# Side-chain recognition at an antibody interface with a DUF551 protein

The target is a DUF551 domain-containing protein from Coprococcus: MSNGWIPTTERLPDQREFIESYVQSAYAAEFLVTIEGADKATTLYYSQTGVWFDEQREPYKVVAWMPLPERYKG

The starting binder is an antibody Fv, with heavy (HC) and light (LC) chains each numbered sequentially: VH: EVQLVESGAEVKKPGSSVKVSCKASGYDFIRDIMHWVRQAPGQGLEWMGGIMPLLGAAYYAQKFQGRVTITADESTSTAYMELSSLRSEDTAVYYCARMEFNTPGHLSVWGQGTTVTVSS VL: QSALTQPASVSGSLGQSVTISCTGTSSDIRYMFFVSWYQQHPGKAPNLMIYEDKRPSGVSNRFSGSKSGNTASLTISGLQAEDEADYYCSSSDVDSELVFGGGTKLTVL

Folding the sequences together gives this model.
Amino acid sequence: MSNGWIPTTERLPDQREFIESYVQSAYAAEFLVTIEGADKATTLYYSQTGVWFDEQREPYKVVAWMPLPERYKG
Amino acid sequence: EVQLVESGAEVKKPGSSVKVSCKASGYDFIRDIMHWVRQAPGQGLEWMGGIMPLLGAAYYAQKFQGRVTITADESTSTAYMELSSLRSEDTAVYYCARMEFNTPGHLSVWGQGTTVTVSS
Amino acid sequence: QSALTQPASVSGSLGQSVTISCTGTSSDIRYMFFVSWYQQHPGKAPNLMIYEDKRPSGVSNRFSGSKSGNTASLTISGLQAEDEADYYCSSSDVDSELVFGGGTKLTVL
Repeated sequence: MSNGWIPTTERLPDQREFIESYVQSAYAAEFLVTIEGADKATTLYYSQTGVWFDEQREPYKVVAWMPLPERYKG
Repeated sequence: EVQLVESGAEVKKPGSSVKVSCKASGYDFIRDIMHWVRQAPGQGLEWMGGIMPLLGAAYYAQKFQGRVTITADESTSTAYMELSSLRSEDTAVYYCARMEFNTPGHLSVWGQGTTVTVSS
Repeated sequence: QSALTQPASVSGSLGQSVTISCTGTSSDIRYMFFVSWYQQHPGKAPNLMIYEDKRPSGVSNRFSGSKSGNTASLTISGLQAEDEADYYCSSSDVDSELVFGGGTKLTVL
């Protein structure tokens, strides 16, 4: 599996992935995403009800996602 | 077989509280979301809130913020909804409903409903 | 209730098709996410019929769902007497809130 991207048509985050990526202040998980039509990857929140959205509460159509890497521990 | 079994009917006085239970079986209780939906007589469905049992975090419809508390007990696979400061307009059937995490936005299994009557 | 608008009632004859609409308002719901449809017979809990354009296992292929813009539709073909019930749509909002429509009473003539 090249680079670890998961198409949303294949599967969405499960509850374990959601909890591991949960951001308390947003009441949502945070993932790396590819937004439909975008040239660059970014991050978005993923709500408990399955909506992808940004800090401004704008929703987006996401075509692929993956967990954020662990922070640098170096 | 997936089942949600709710506690029995309640008759309450205004100003009191009610706590409805919802016991889940036939699936992994902690991996899905439990929602609470009520329906007043002759009225439509109204979402109250939900909980992810593994996370222990509940979230609520703004209308009910401050009056509703949703909790879960992993050891008994039971979710609870407590509504305080009851008024006559809180008379309704209260449903628990399971939302499968992998299929967001759908409530796949419902409890049988708990009738709560608020009367003086 | 005001956020998702459904007709109060619709009717159709045995064997015909009917369509029930569910429209989000731009002021309360700017986008309709994961639209679902529930059937409720009197005295019974709601039953999930459609989520997005998919049917849960055990739901007849006479039921189908679609969405265009901020209006979703439930279509029931080949109407049968047991289809007479109340139908509710639901949608998700960006704040993790589920919203239900006001419901539609389907009468089978």

All structures and outcomes described here are computed predictions, and none comes from a laboratory measurement.

## CDR-L1 and its partners in CDR-H3 and CDR-L3

The first mutant swaps LC tyrosine 31 to arginine in CDR-L1, and in predicted binding it ties with the starting design, which remains the baseline. Both side chains rest against the target's Pro59 (residues without a chain label belong to the target). Arginine adds a salt bridge to Glu58, but this extra charge pair appears to be worth little.

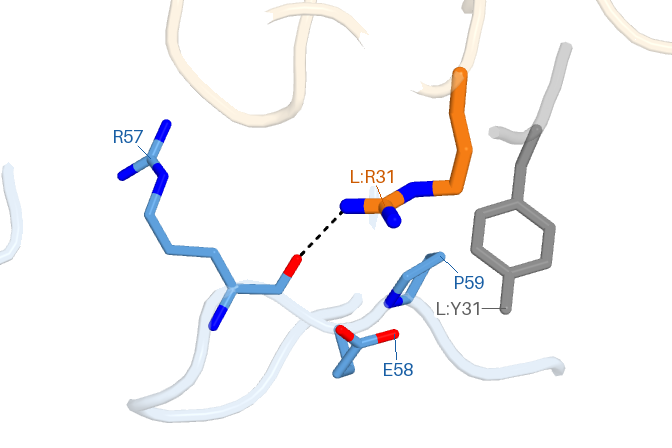
LC tyrosine 31 to arginine near Arg57, Glu58 and Pro59, with the old side chain gray, the new one orange and target residues blue. In every panel, a dashed line is a polar contact in that particular model; some don't hold up in repeat predictions, and the text doesn't count them.

After HC phenylalanine 101 to tyrosine in CDR-H3, the binder is expected to match the baseline in affinity. Phenylalanine lies against Pro13, Asp14, Gln15 and Phe18, of which tyrosine keeps only Asp14. Elsewhere, LC Val94 leaves Val51, while LC Ser96 gains a hydrogen bond to the Gln48 backbone that may offset the losses. The swap is not kept.

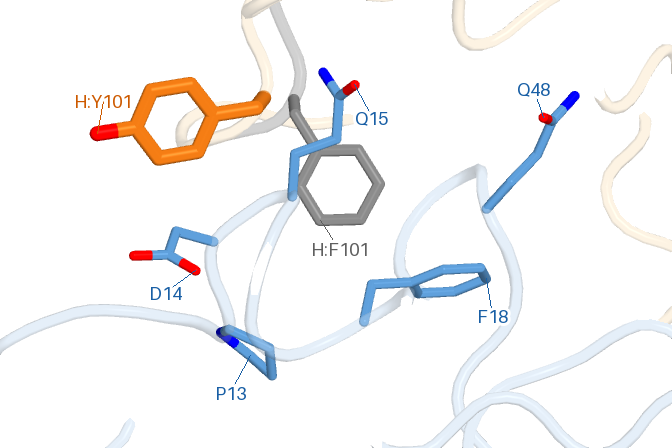
HC phenylalanine 101 to tyrosine, with target Pro13, Asp14, Gln15 and Phe18.

With LC phenylalanine 34 to arginine in CDR-L1, predicted recognition of the target is greatly improved. The ring's contacts with Gly50 and Val51 give way to a hydrogen bond to the Gly50 backbone. Arginine, a long and flexible donor, plausibly suits this strand's polar backbone better. CDR-L3 also adjusts: LC Ser92 and LC Leu98 meet Thr49, and LC Ser96 bonds to the Gln48 backbone, although LC Val94 loses Val51. This mutant becomes the baseline.

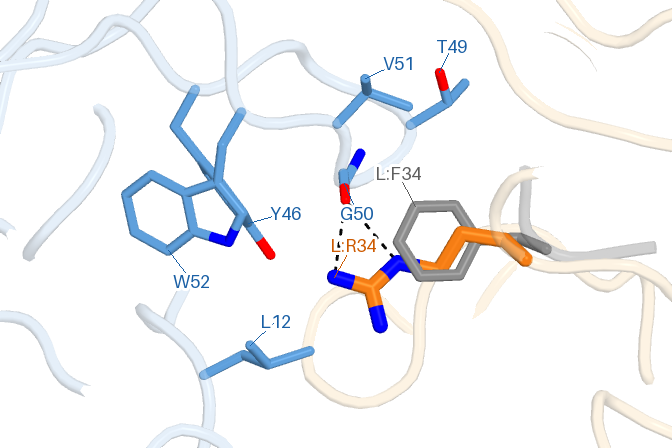
LC phenylalanine 34 to arginine, with target Leu12, Thr49, Gly50 and Val51.

LC serine 96 to glutamate, in CDR-L3, is modelled as an affinity-reducing change. Serine sits against Gln48 and hydrogen-bonds to its backbone, whereas glutamate finds no lasting partner. A longer, charged side chain probably cannot stand in for the small hydroxyl, and serine stays.

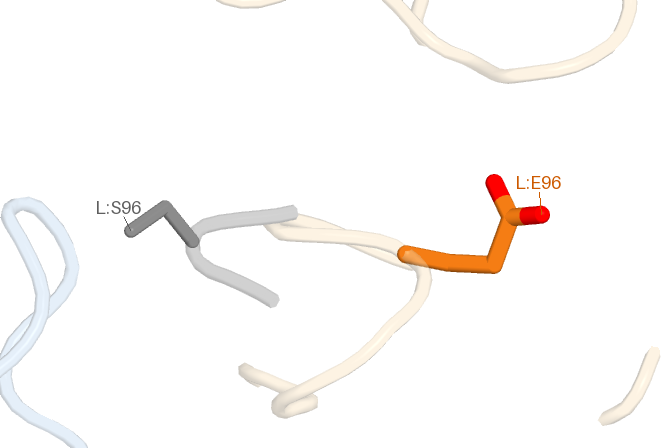
LC serine 96 to glutamate, with the old binder laid onto the new pose.

LC arginine 34 to serine, set against the baseline, leaves the predicted advantage with the baseline. The Gly50 hydrogen bond disappears, presumably because serine is too short to reach. Heavy-chain contacts rearrange too: among other changes, HC Pro104 loses Leu12 and Gly50, while HC Asn102 bonds to the Pro13 backbone. Polarity without reach seems insufficient, and arginine is retained.

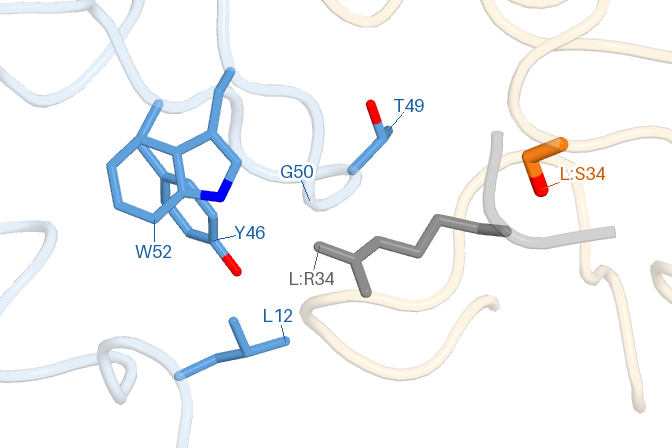
LC arginine 34 to serine, with target Leu12, Tyr46, Gly50 and Trp52.

## Around the target's Gln48 and Thr49

After HC methionine 52 to serine in CDR-H2, computed affinity is about level with the baseline. Methionine touches the helical residues Phe18 and Ile19, along with Gln48. Serine exchanges these for a hydrogen bond to Gln15, which may compensate for the lost nonpolar contact. The baseline is unchanged.

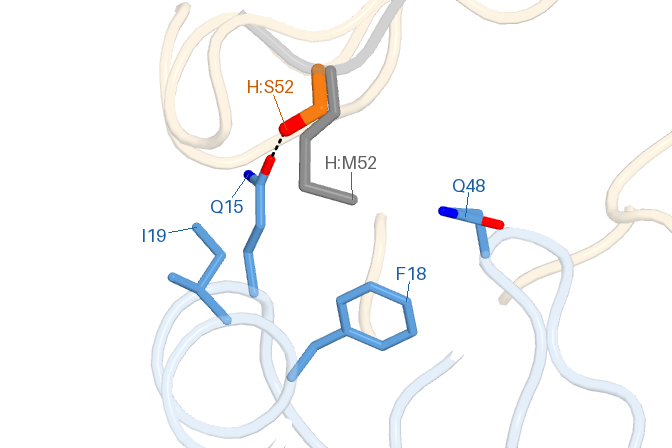
HC methionine 52 to serine, with target Gln15, Phe18, Ile19 and Gln48.

In the mutant with HC methionine 99 to phenylalanine, in CDR-H3, modelled recognition is poorer than in the baseline. Either residue contacts Thr49, but the neighbours respond. HC Phe101 gains Tyr46 and Gln48, while packing is lost between HC Pro104 and Thr49, HC Ile33 and Gln48, and HC Arg31 and Gln15. The rigid ring may crowd a space that flexible methionine fits, and it is set aside.

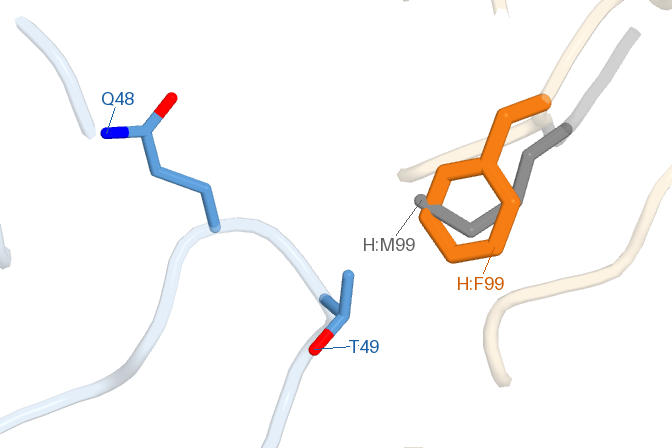
HC methionine 99 to phenylalanine, with target Gln48 and Thr49.

HC isoleucine 33 to valine, in CDR-H1, is predicted to be affinity-neutral. The shorter side chain no longer holds contact with Gln48, and HC Arg31 stops leaning on Gln15. Neither contact appears to carry much weight. The baseline keeps isoleucine.

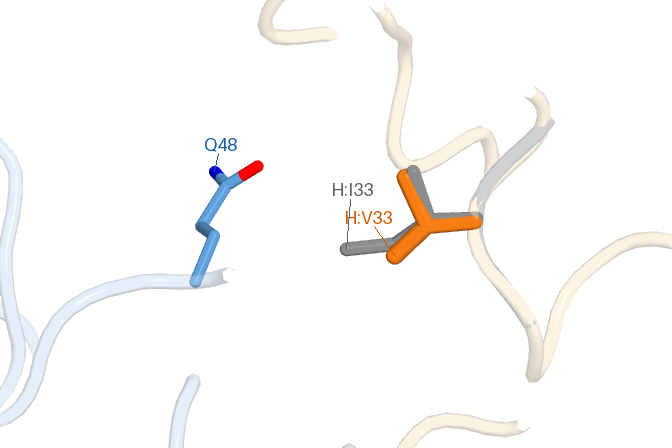
HC isoleucine 33 to valine, beside target Gln48.

When LC serine 92 to isoleucine, in CDR-L3, is compared with the baseline, predicted binding favors the baseline. Isoleucine touches Thr49 and Val51 but cannot make serine's hydrogen bond to the Thr49 backbone. LC Leu98 also loses Thr49, and LC Ser96 moves its bond from the Gln48 backbone to Ser47. Added nonpolar bulk seems a poor exchange for this polar network, so serine stays.

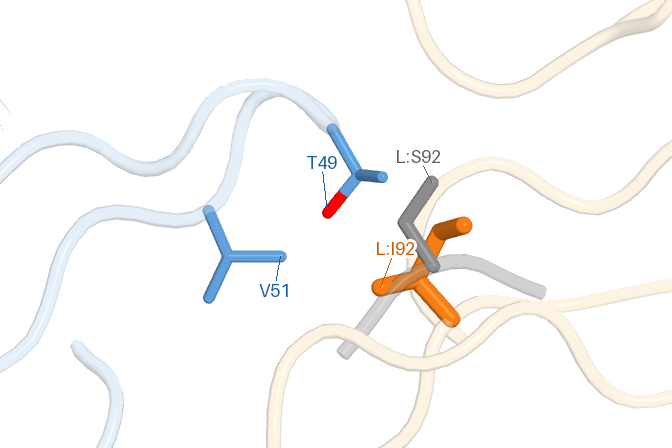
LC serine 92 to isoleucine, with target Thr49 and Val51.

After LC leucine 98 to glutamine in the same loop, the binder is expected to lose affinity. Leucine nestles against Thr49, which glutamine only grazes, and LC Ser92 loses both its packing and its hydrogen bond there. Leucine, which is retained, may help hold Thr49 in position for that bond.

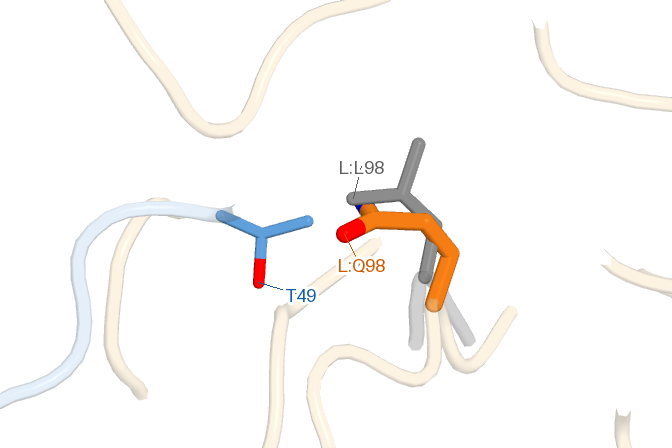
LC leucine 98 to glutamine, beside target Thr49.

With HC glycine 105 to asparagine in CDR-H3, computed recognition falls below the baseline. Glycine merely brushes Thr49 and asparagine has no stable contact, so the contacts do not explain the loss. The loop may need glycine's small size or backbone freedom, and the swap is dropped.

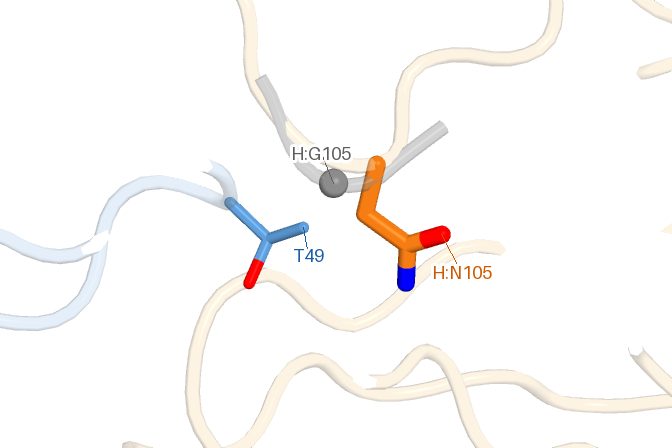
HC glycine 105 to asparagine, beside target Thr49.

HC methionine 99 to asparagine reduces predicted affinity. The shorter, polar residue hardly reaches Thr49, and the binder shifts on the target. Among the changes, HC Tyr59 trades Gln48 for Tyr27, and HC Pro104 leaves Leu12 and Thr49. Together with the phenylalanine mutant, this suggests a need for a long, pliable, nonpolar side chain. Methionine stays.

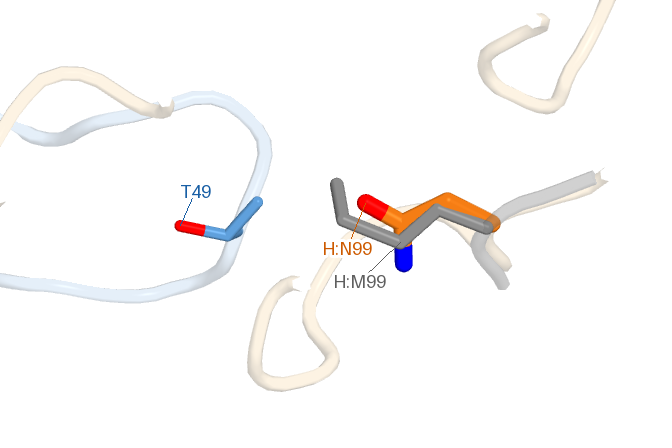
HC methionine 99 to asparagine near target Thr49, with the old binder laid onto the new pose.

## CDR-H2 and the CDR-L3 backbone

HC methionine 52 to phenylalanine, weighed against the baseline, gives the mutant the predicted advantage. The ring keeps methionine's contacts with Phe18, Ile19 and Gln48 and extends to Gln15. Since serine also reaches Gln15 yet only ties, the benefit may come from engaging Gln15 while still covering the helix's nonpolar face. This mutant becomes the baseline.

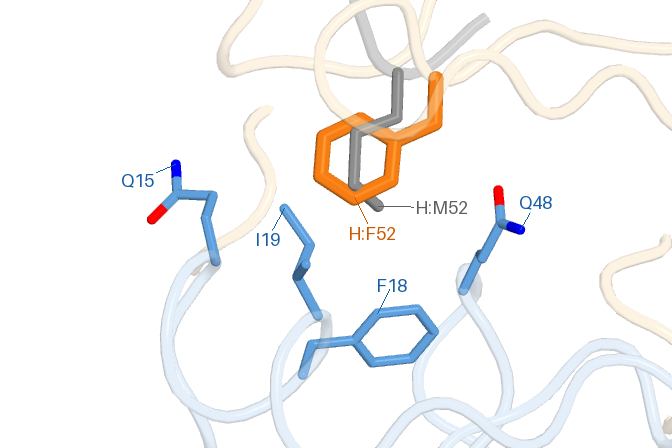
HC methionine 52 to phenylalanine, with target Gln15, Phe18, Ile19 and Gln48.

After LC glutamate 97 to glycine in CDR-L3, the binder shows a computed gain in affinity. Glutamate makes only glancing contact with Thr49, whereas glycine hydrogen-bonds to it through its own backbone. Removing the side chain probably lets the loop settle more comfortably against the target. The swap joins the baseline.

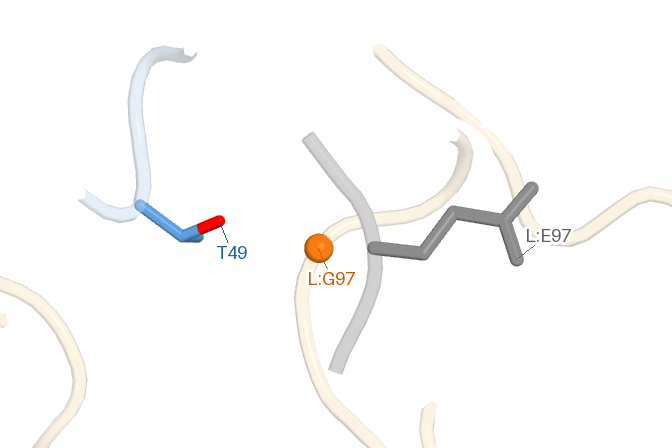
LC glutamate 97 to glycine, beside target Thr49.

With LC glycine 97 to threonine, predicted recognition is poorer than in the baseline. The backbone bond to Thr49 survives, but the one from the LC Val94 backbone to Arg57 is lost. The Thr49 bond therefore seems only part of glycine's value: a branched side chain may restrict the shape of the wider loop. Glycine is kept.

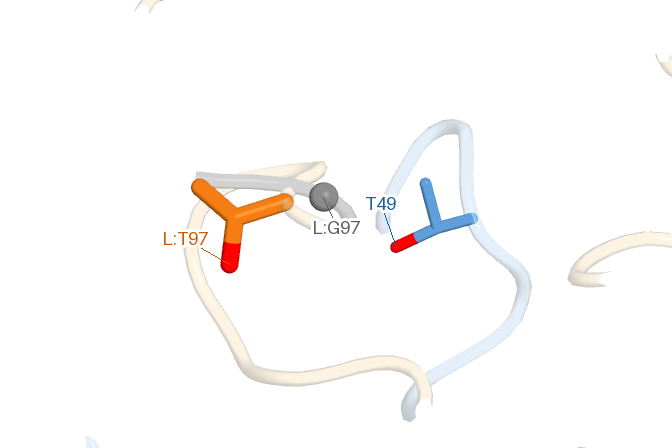
LC glycine 97 to threonine, beside target Thr49.

## Near the target's Gln15 and Glu58

HC arginine 31 to serine, in CDR-H1, is modelled as an affinity-neutral change. Arginine's side-chain hydrogen bond and packing with Gln15 vanish, while the bond from the binder's backbone persists. The long side chain appears dispensable, although the baseline retains it.

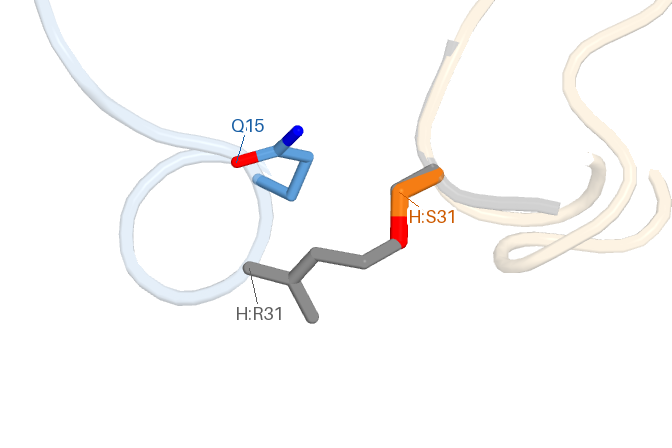
HC arginine 31 to serine, beside target Gln15.

LC arginine 30 to asparagine, in CDR-L1, ties with the baseline in predicted binding. The salt bridge to Glu58 is lost, and asparagine forms nothing steady in its place. As at LC position 31, pairing with Glu58 seems to matter little, perhaps because water competes for the charges. The swap is not carried forward.

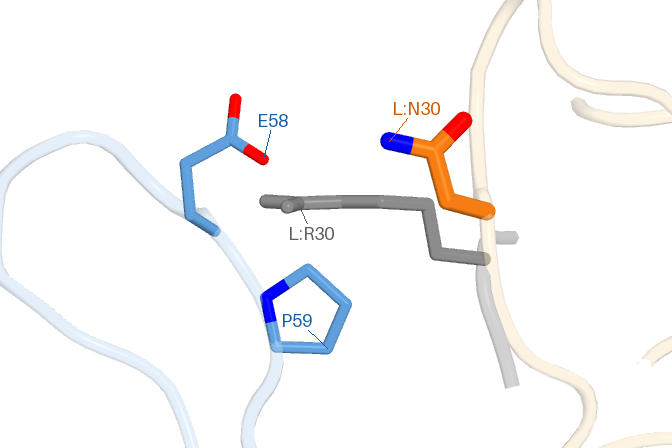
LC arginine 30 to asparagine, with target Glu58 and Pro59.

After HC phenylalanine 101 to leucine, the binder is expected to lose affinity relative to the baseline. Leucine keeps Gln15 and Phe18 and exchanges Asp14 for Gln48, while HC Leu55 gains Phe18 and HC Asn102 gains Asp14. These contacts do not readily explain the loss. Because tyrosine is tolerated in the starting design, a flat aromatic ring may be what matters. Phenylalanine stays.

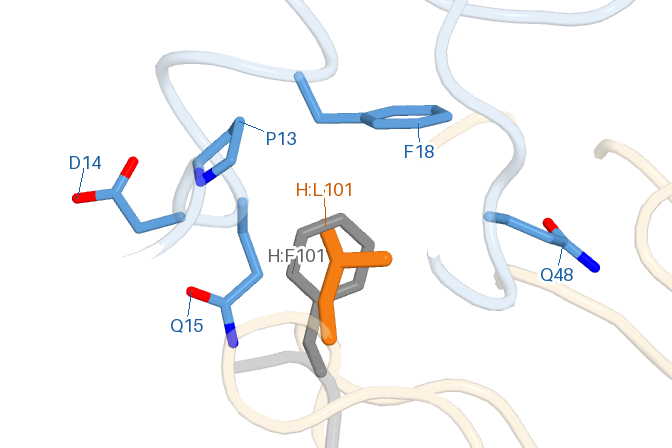
HC phenylalanine 101 to leucine, with target Asp14, Gln15, Phe18 and Gln48.

## The whole interface

The best design combines LC phenylalanine 34 to arginine, HC methionine 52 to phenylalanine and LC glutamate 97 to glycine, and is predicted to bind far better than the start: VH: EVQLVESGAEVKKPGSSVKVSCKASGYDFIRDIMHWVRQAPGQGLEWMGGIFPLLGAAYYAQKFQGRVTITADESTSTAYMELSSLRSEDTAVYYCARMEFNTPGHLSVWGQGTTVTVSS VL: QSALTQPASVSGSLGQSVTISCTGTSSDIRYMFRVSWYQQHPGKAPNLMIYEDKRPSGVSNRFSGSKSGNTASLTISGLQAEDEADYYCSSSDVDSGLVFGGGTKLTVL

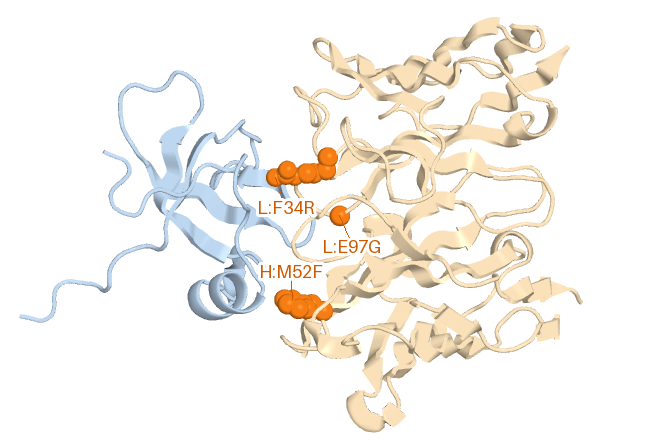
The final complex, with the target pale blue, the binder pale orange and side chains that differ from the start as orange spheres.

The predictions favor a binder that engages the target from Gln48 to Gly50 through well-placed hydrogen bonds. That means a long donor, arginine, at LC 34, small serines at LC 92 and LC 96, and glycine at LC 97 so that the loop's own backbone can take part. HC Met99 and LC Leu98 supply nonpolar contact around Thr49, and HC 105 is best left as glycine. On the helix bearing Gln15, Phe18 and Ile19, the predictions favor aromatic rings at HC 52 and HC 101.

Salt bridges to Glu58 and the longer side chains at HC 31 and HC 33 make little computed difference. The changes to avoid are added bulk around Gln48 and Thr49, polar replacements for HC Met99 or LC Leu98, a short side chain at LC 34, and loss of the ring at HC 101.